Client: A tryptophan sits on a strand of my target, the energy transducer TonB from Sphingomonas, where a nanobody is modelled to dock.

The target: MDETPPRWLRGRLNDGDYPGAVGEAGIHGTVTVKFMVWTDGRVRTCEILRSSGNPTLDDTTCRLIQKRFRYRPSLDADGHPVPAWLIENHEWVIQGG

The starting nanobody: EVQLVESGGGLVRAGGSLRLSCAASLRGIYSSHLRYGWFRQDPGKEREFVAAISKYSDSTSYPDSVKGRFTISKDNARNAVYLQMNNLKPEDTAVYYCAVDLIGSGNPDEYDYWGQGTQVTVSS

Computed backbone of the complex, before any changes:
Amino acid sequence: MDETPPRWLRGRLNDGDYPGAVGEAGIHGTVTVKFMVWTDGRVRTCEILRSSGNPTLDDTTCRLIQKRFRYRPSLDADGHPVPAWLIENHEWVIQGG
Amino acid sequence: EVQLVESGGGLVRAGGSLRLSCAASLRGIYSSHLRYGWFRQDPGKEREFVAAISKYSDSTSYPDSVKGRFTISKDNARNAVYLQMNNLKPEDTAVYYCAVDLIGSGNPDEYDYWGQGTQVTVSS
Repeated sequence: MDETPPRWLRGRLNDGDYPGAVGEAGIHGTVTVKFMVWTDGRVRTCEILRSSGNPTLDDTTCRLIQKRFRYRPSLDADGHPVPAWLIENHEWVIQGG
Repeated sequence: EVQLVESGGGLVRAGGSLRLSCAASLRGIYSSHLRYGWFRQDPGKEREFVAAISKYSDSTSYPDSVKGRFTISKDNARNAVYLQMNNLKPEDTAVYYCAVDLIGSGNPDEYDYWGQGTQVTVSS
């Protein structure tokens, strides 16, 4: 009867994904993203709702979510896959090394 | 589709209690950081933050004006939010609004969706 939410299956962001910080300490930031899980379980779009203050973190987050994240799609009341928006915060804490 | 519907408002004597309810439906939009909020507004005045609760944790916040008298709570299975208001005073008279902050910022200016409001009137 009610819609079911998308269910995360796989896909992660790791400290090593930040391209500019090998051996550097103190890269830190939280980015809030809004992305659409499409009917095939893939991410179609990704928008920055709140910047981390670091454009590289922002861009890396959206790019990798679109590339790596996989979901079981949202289902409508009739059991058909439908697109759905997800809003997530991602905290980058890059210690170096 | 987003729908926020408040209920439970009415007239109550000073010192009394009232419980507000909000049915919060956010079909097609899902956030793990969502916060619910209650706000109130007198005609001609700015909207005032009253209470907030995180959907997926026990985190709550209140301004000093209501702390100890008002309690926000939630029932996630029913998609409902409540505001228990005790020891009501005439200055609590206002239209009370349920609202949703999709990103969980905690900033009263960043709530995304608002209900229509329910009137609470506290008589002396």

Consultant: That is the target's Trp85, counting sequentially along each chain, without antibody numbering. The binder's CDR1 pairs backbone to backbone with it and Ile87, while CDR3 touches the target's Ile87 and Thr32. Every structure and every swap's effect here is inferred by computation, not measured.

Client: Take p.Gly28Phe + p.Tyr30Trp in CDR1. Gly28's backbone bonds to the target's Glu3 and Trp85; Tyr30 lies against Pro5, Pro6, Ala84 and Leu86. Is predicted binding up, down or flat?

Consultant: Up, making this the incumbent. Phe28 loses the Glu3 bond but meets Val82, Trp30 covers Glu3 through Pro6, and the strand pairing survives. Larger rings probably bury more surface, though neither swap can take sole credit.

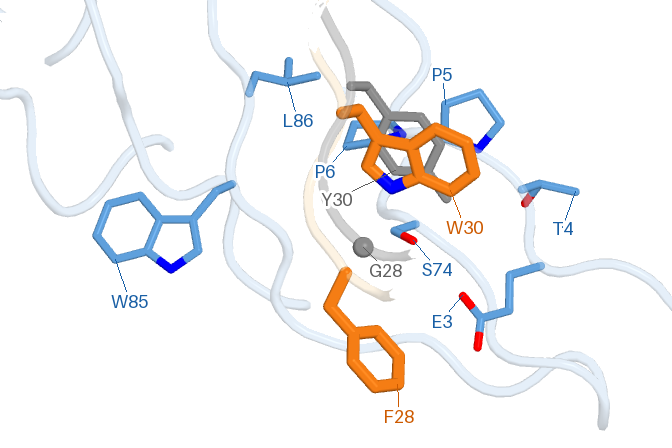
The p.Gly28Phe + p.Tyr30Trp swaps near target Glu3 to Pro6 and Trp85, with old side chains gray, new ones orange and target residues blue. In every panel, a dashed line is a polar contact in that particular model; the text counts only contacts that most of the models share.

Client: Ser31 rests on the target's Ile87. With p.Ser31Asp, would predicted binding strengthen?

Consultant: No, it would weaken sharply, with no reliable docking. A charge beside that hydrophobic side chain is probably costly.

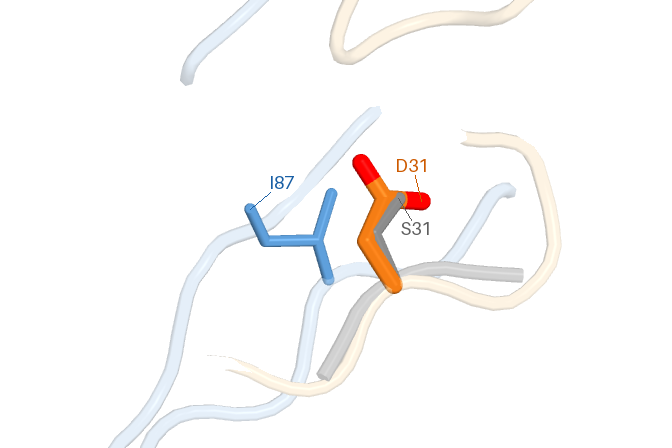
The p.Ser31Asp swap beside target Ile87.

Client: Leu102, in CDR3, also touches the target's Ile87. Would p.Leu102Glu beat the incumbent?

Consultant: Probably not; it is predicted to fall far short, and its placement is uncertain. A carboxylate seems a poor substitute for leucine's nonpolar contact.

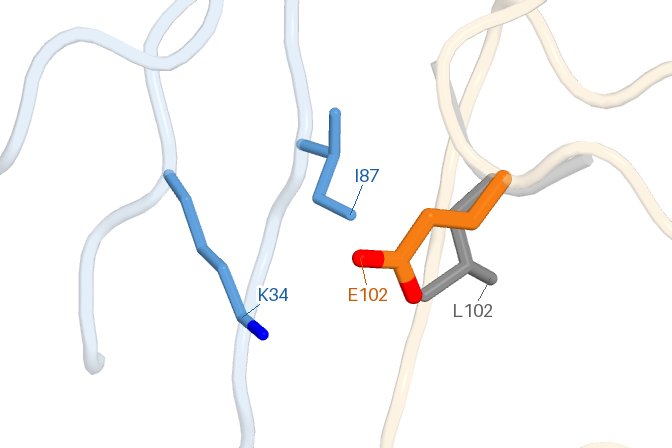
The p.Leu102Glu swap with target Lys34 and Ile87.

Client: Ile29 leans on the target's Trp85. What is the expected outcome of p.Ile29Thr?

Consultant: Binding is likely much impaired, and the model cannot settle on a complex. Threonine keeps the branching but is smaller and polar, so it probably covers the indole poorly.

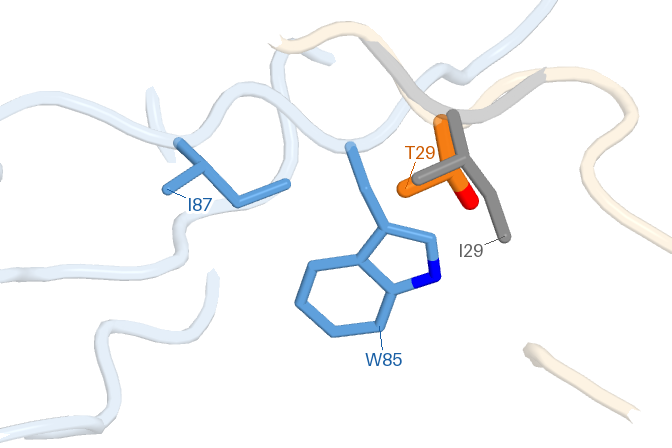
The p.Ile29Thr swap with target Trp85 and Ile87.

Client: Phe28 contacts the target's Val82 and pairs with Trp85. Does p.Phe28Ile make the binder less effective?

Consultant: Yes, far less in the prediction, with no trustworthy pose. Hydrophobicity alone seems insufficient; a branched chain may fit badly where a flat ring lies.

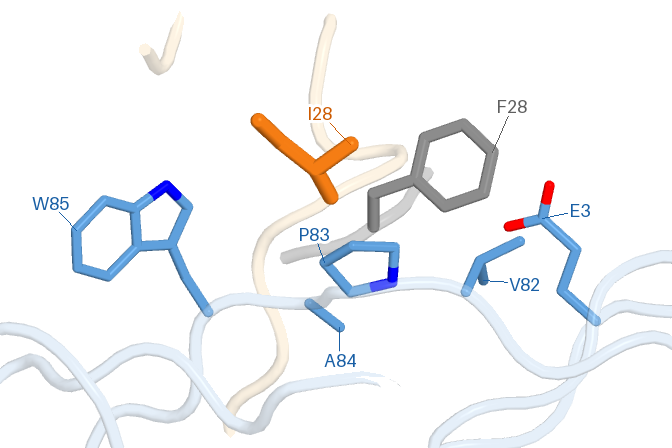
The p.Phe28Ile swap with target Glu3 and Val82 to Trp85.

Client: Arg27, in CDR1, forms a salt bridge with the target's Glu3. Is complex formation favoured or disfavoured by p.Arg27Gly?

Consultant: Disfavoured, the model says, and the docking becomes doubtful. Glycine cannot make that bridge and may also loosen the loop.

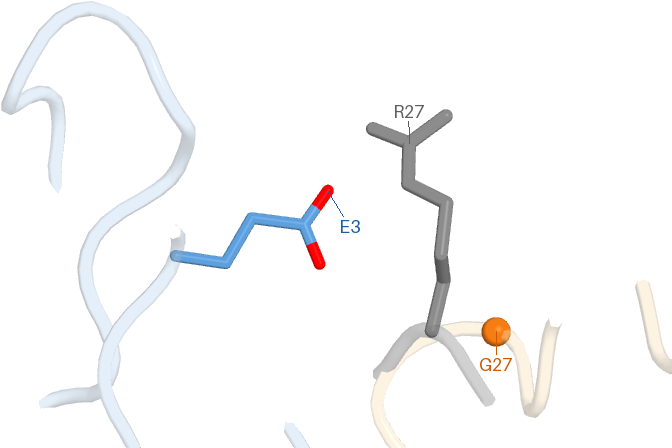
The p.Arg27Gly swap near target Glu3.

Client: Consider p.Trp30Leu + p.His33Arg. Trp30 covers the target's Glu3 through Pro6; His33, also in CDR1, touches Glu88 and hydrogen-bonds to Asn89. Up, down or flat?

Consultant: Predicted binding is far down, without a dependable pose. Losing the ring against the prolines is a plausible cause, but arginine could contribute too.

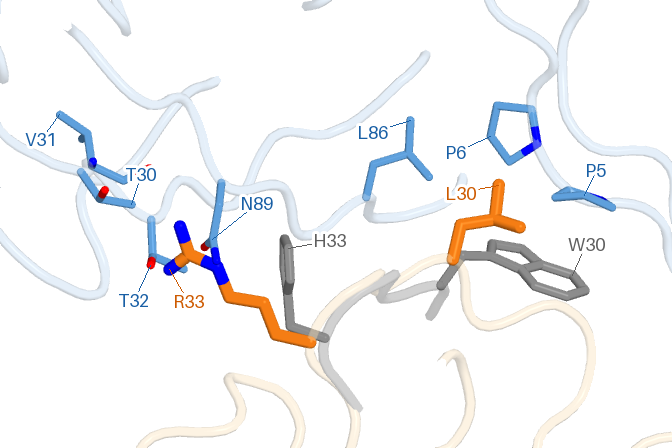
The p.Trp30Leu + p.His33Arg variant laid onto the earlier design's pose, near target Pro5, Pro6, Thr32, Leu86 and Asn89.

Client: Arg27 bridges to the target's Glu3, and CDR3's Ser105 just grazes its Arg50. Would p.Arg27Asp + p.Ser105Glu strengthen binding?

Consultant: No, it is expected to weaken greatly, and no clear complex emerges. Asp27 would probably repel Glu3, though Glu105's share is unknown.

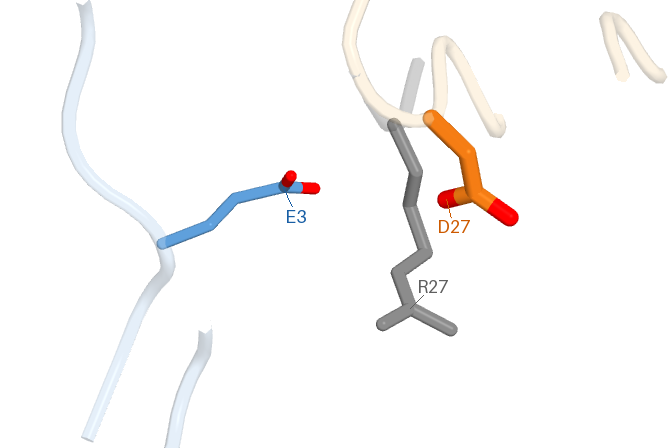
The p.Arg27Asp swap near target Glu3.

Client: At that same bridge to Glu3, would p.Arg27Lys outdo the incumbent?

Consultant: Probably not; it falls short in the prediction, with an unreliable pose. Charge is retained, so arginine's reach and forked hydrogen-bonding tip may matter.

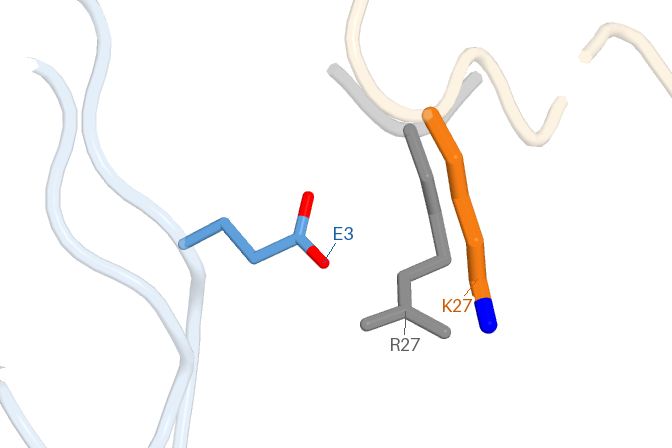
The p.Arg27Lys swap near target Glu3.

Client: Ile103, in CDR3, sits against the target's Thr32 and Leu49. What should I expect of p.Ile103Leu?

Consultant: Likely impaired binding, with the docking left uncertain. The two are isomers, so shape is the probable issue.

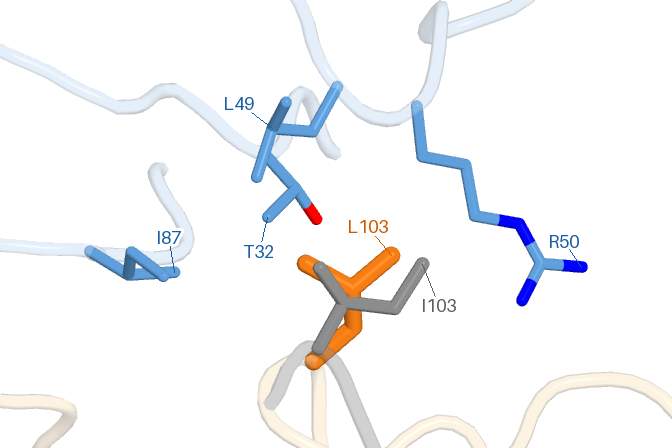
The p.Ile103Leu swap with target Thr32, Leu49, Arg50 and Ile87.

Client: His33 touches the target's Glu88 and bonds to Asn89. Does p.His33Tyr make the binder less effective?

Consultant: No, it is predicted to be more effective, and joins the incumbent. Tyr33 gives up the hydrogen bond but lies against Ile87 and Asn89. Its larger ring probably covers that strand better.

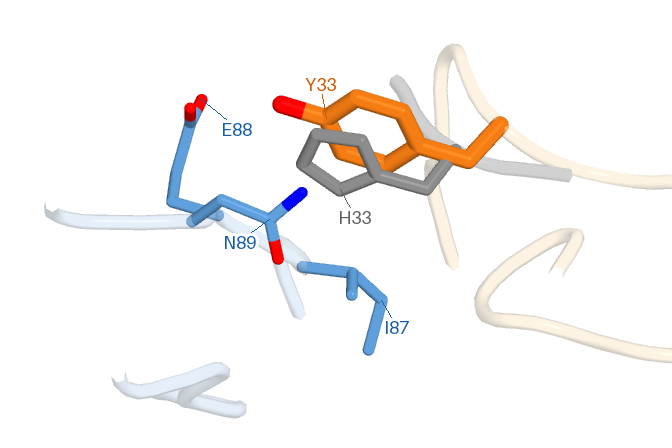
The p.His33Tyr swap with target Ile87, Glu88 and Asn89.

Client: Trp30 now touches the target's Leu86 as well as Glu3 through Pro6. Does p.Trp30Ile favour or disfavour the complex?

Consultant: It strongly disfavours it in the model, leaving no credible placement. Isoleucine presumably lacks the broad face that tyrosine or tryptophan offers the prolines.

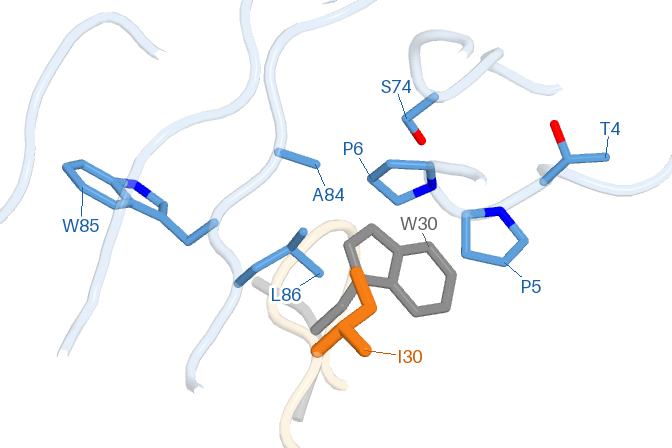
The p.Trp30Ile swap with target Thr4 to Pro6 and Ala84 to Leu86.

Client: And p.Phe28Ile + p.Trp30Ile? Phe28 currently meets the target's Glu3, Val82 and Ala84, with Trp30 as before. Up, down or flat?

Consultant: Far down, by prediction, and the pose is unresolved. Each swap is damaging alone, and together they show no sign of compensating.

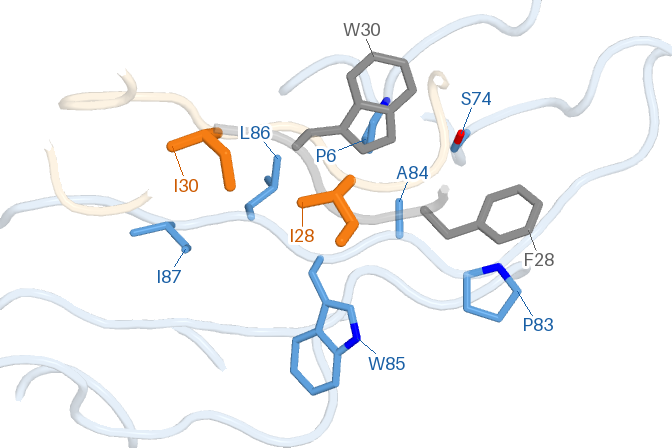
The p.Phe28Ile + p.Trp30Ile swaps with target Pro6, Ser74 and Pro83 to Ile87.

Client: With Tyr33 present, Ile103 touches the target's Thr32, Leu49 and Arg50. Would p.Ile103Leu strengthen binding here?

Consultant: No, it is predicted to weaken. Leu103 keeps only Leu49, and the binder's Phe28 loses Ala84. Leucine's bulk may nudge the whole binder out of place.

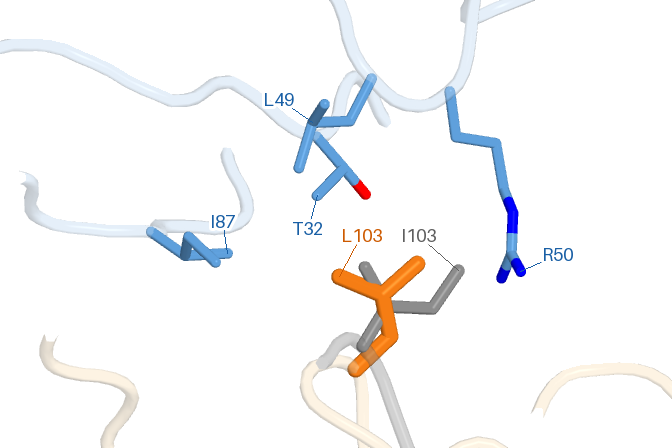
The p.Ile103Leu swap in the Tyr33 background, with target Thr32, Leu49, Arg50 and Ile87.

Client: Starting from those same Ile103 contacts, would p.Ile103Ser beat the incumbent?

Consultant: Most likely yes, by a wide predicted margin, so it takes over. Ser103 retains Thr32, and its backbone bonds to the target's Asn89. Elsewhere, the binder's Tyr33 gains a hydrogen bond to Glu88, Leu102 reaches Leu49, and Glu110 meets Arg50. A smaller side chain probably lets CDR3 settle closer.

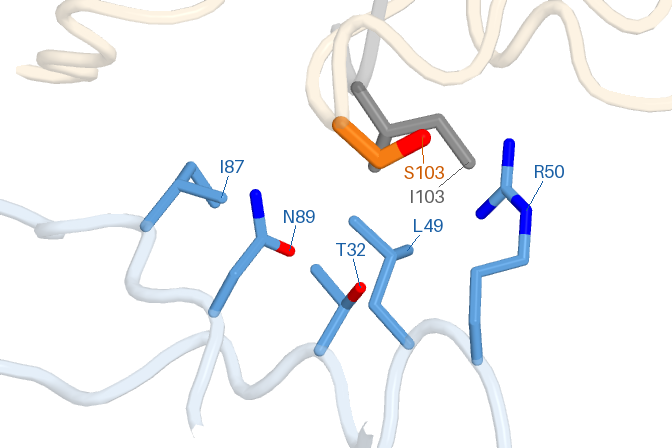
The p.Ile103Ser swap with target Thr32, Leu49, Arg50, Ile87 and Asn89.

Client: Leu102 now touches both Leu49 and Ile87 on the target. What is the outlook for p.Leu102Ser?

Consultant: Binding is likely severely impaired, with no convincing docking. Serine is probably too short and polar to link those hydrophobic residues.

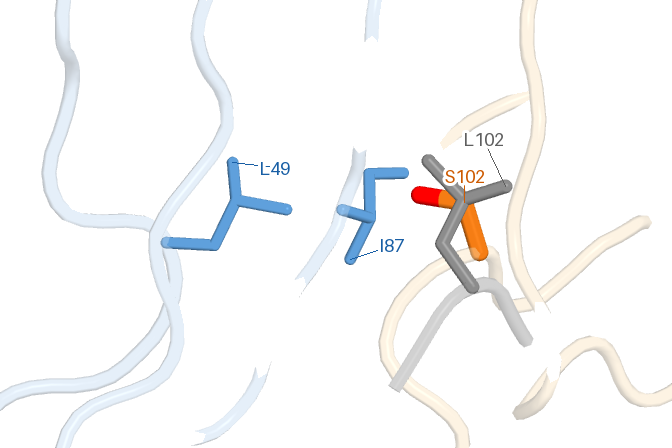
The p.Leu102Ser swap with target Leu49 and Ile87.

Client: Tyr33 covers the target's Ile87 to Asn89 and bonds to Glu88. CDR3's Glu110 holds Arg50 by packing, a salt bridge and a backbone bond. Does p.Tyr33Gly + p.Glu110Pro make the binder less effective?

Consultant: Yes, much less, as modelled. Gly33 makes no lasting contact. Pro110 keeps the packing and backbone bond but loses the salt bridge. Either loss could be responsible, or both.

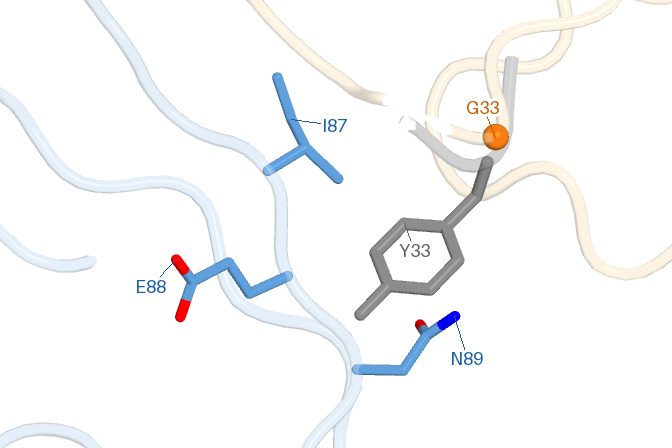
The p.Tyr33Gly swap with target Ile87, Glu88 and Asn89.

Client: Asp101, in CDR3, only brushes the target's Arg50. Is the complex favoured or disfavoured by p.Asp101Tyr?

Consultant: Heavily disfavoured in the prediction. Tyr101 does lie against Arg50, but the binder's Tyr33 loses its bond to Glu88. Added bulk may disturb the loops, or the lost negative charge near Arg50 may matter.

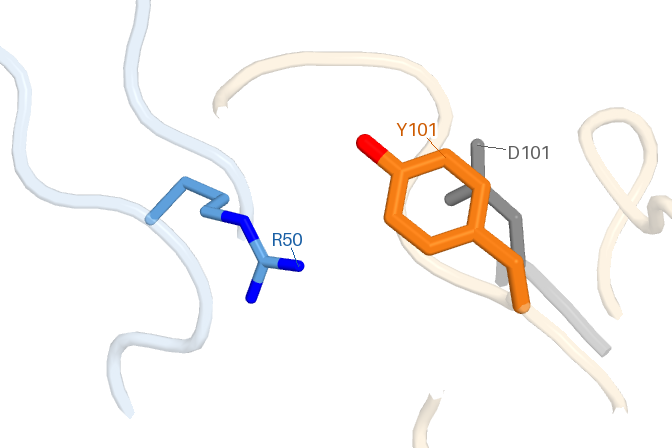
The p.Asp101Tyr swap beside target Arg50.

Client: Back to Leu102, against the target's Leu49 and Ile87. Is p.Leu102Gly up, down or flat?

Consultant: Predicted binding is steeply down, with no secure pose. As with glutamate and serine, the missing hydrophobic side chain is the likely reason.

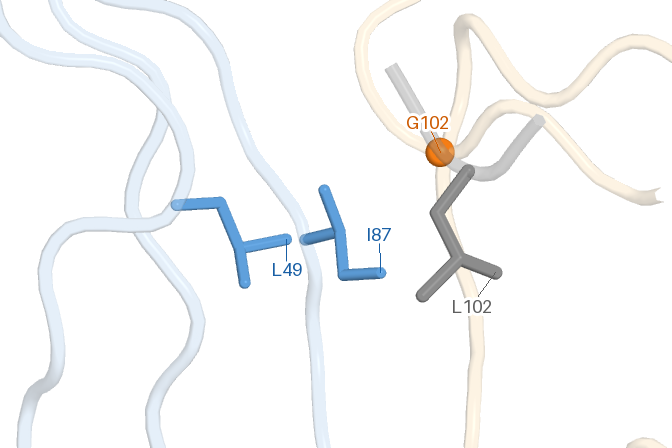
The p.Leu102Gly swap with target Leu49 and Ile87.

Client: Which design comes out best overall?

Consultant: The one carrying p.Gly28Phe + p.Tyr30Trp + p.His33Tyr + p.Ile103Ser. It is predicted to bind far better than the start, with a confidently modelled interface.

Its sequence: EVQLVESGGGLVRAGGSLRLSCAASLRFIWSSYLRYGWFRQDPGKEREFVAAISKYSDSTSYPDSVKGRFTISKDNARNAVYLQMNNLKPEDTAVYYCAVDLSGSGNPDEYDYWGQGTQVTVSS

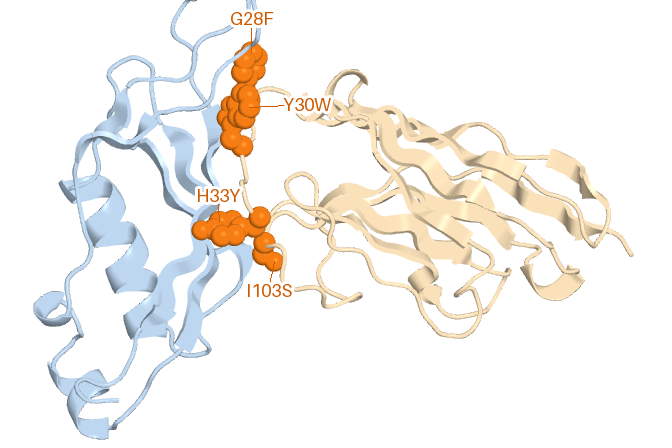
The whole final complex, target pale blue and binder pale orange, with side chains that differ from the start as orange spheres.

Client: So what does this target want from a binder?

Consultant: The predictions favour a CDR1 whose backbone pairs with the target's Trp85 and Ile87, with aromatic rings along it: Phe28 against Val82 and Ala84, Trp30 over Pro5 and Pro6, and Tyr33 across Ile87 to Asn89. They also favour Arg27 for the target's Glu3, hydrophobic Ile29 on Trp85, and small, neutral Ser31 by Ile87.

In CDR3, they favour hydrophobic Leu102 against the target's Leu49 and Ile87, next to a small Ser103 whose backbone reaches Asn89. The binder's Glu110 and Asp112 form salt bridges with the target's Arg50, though neither is tested alone.

They argue against acids beside the target's Ile87, branched aliphatics in place of the rings at binder positions 28 and 30, even lysine for Arg27, shrinking Leu102, and bulk at 101 or 103.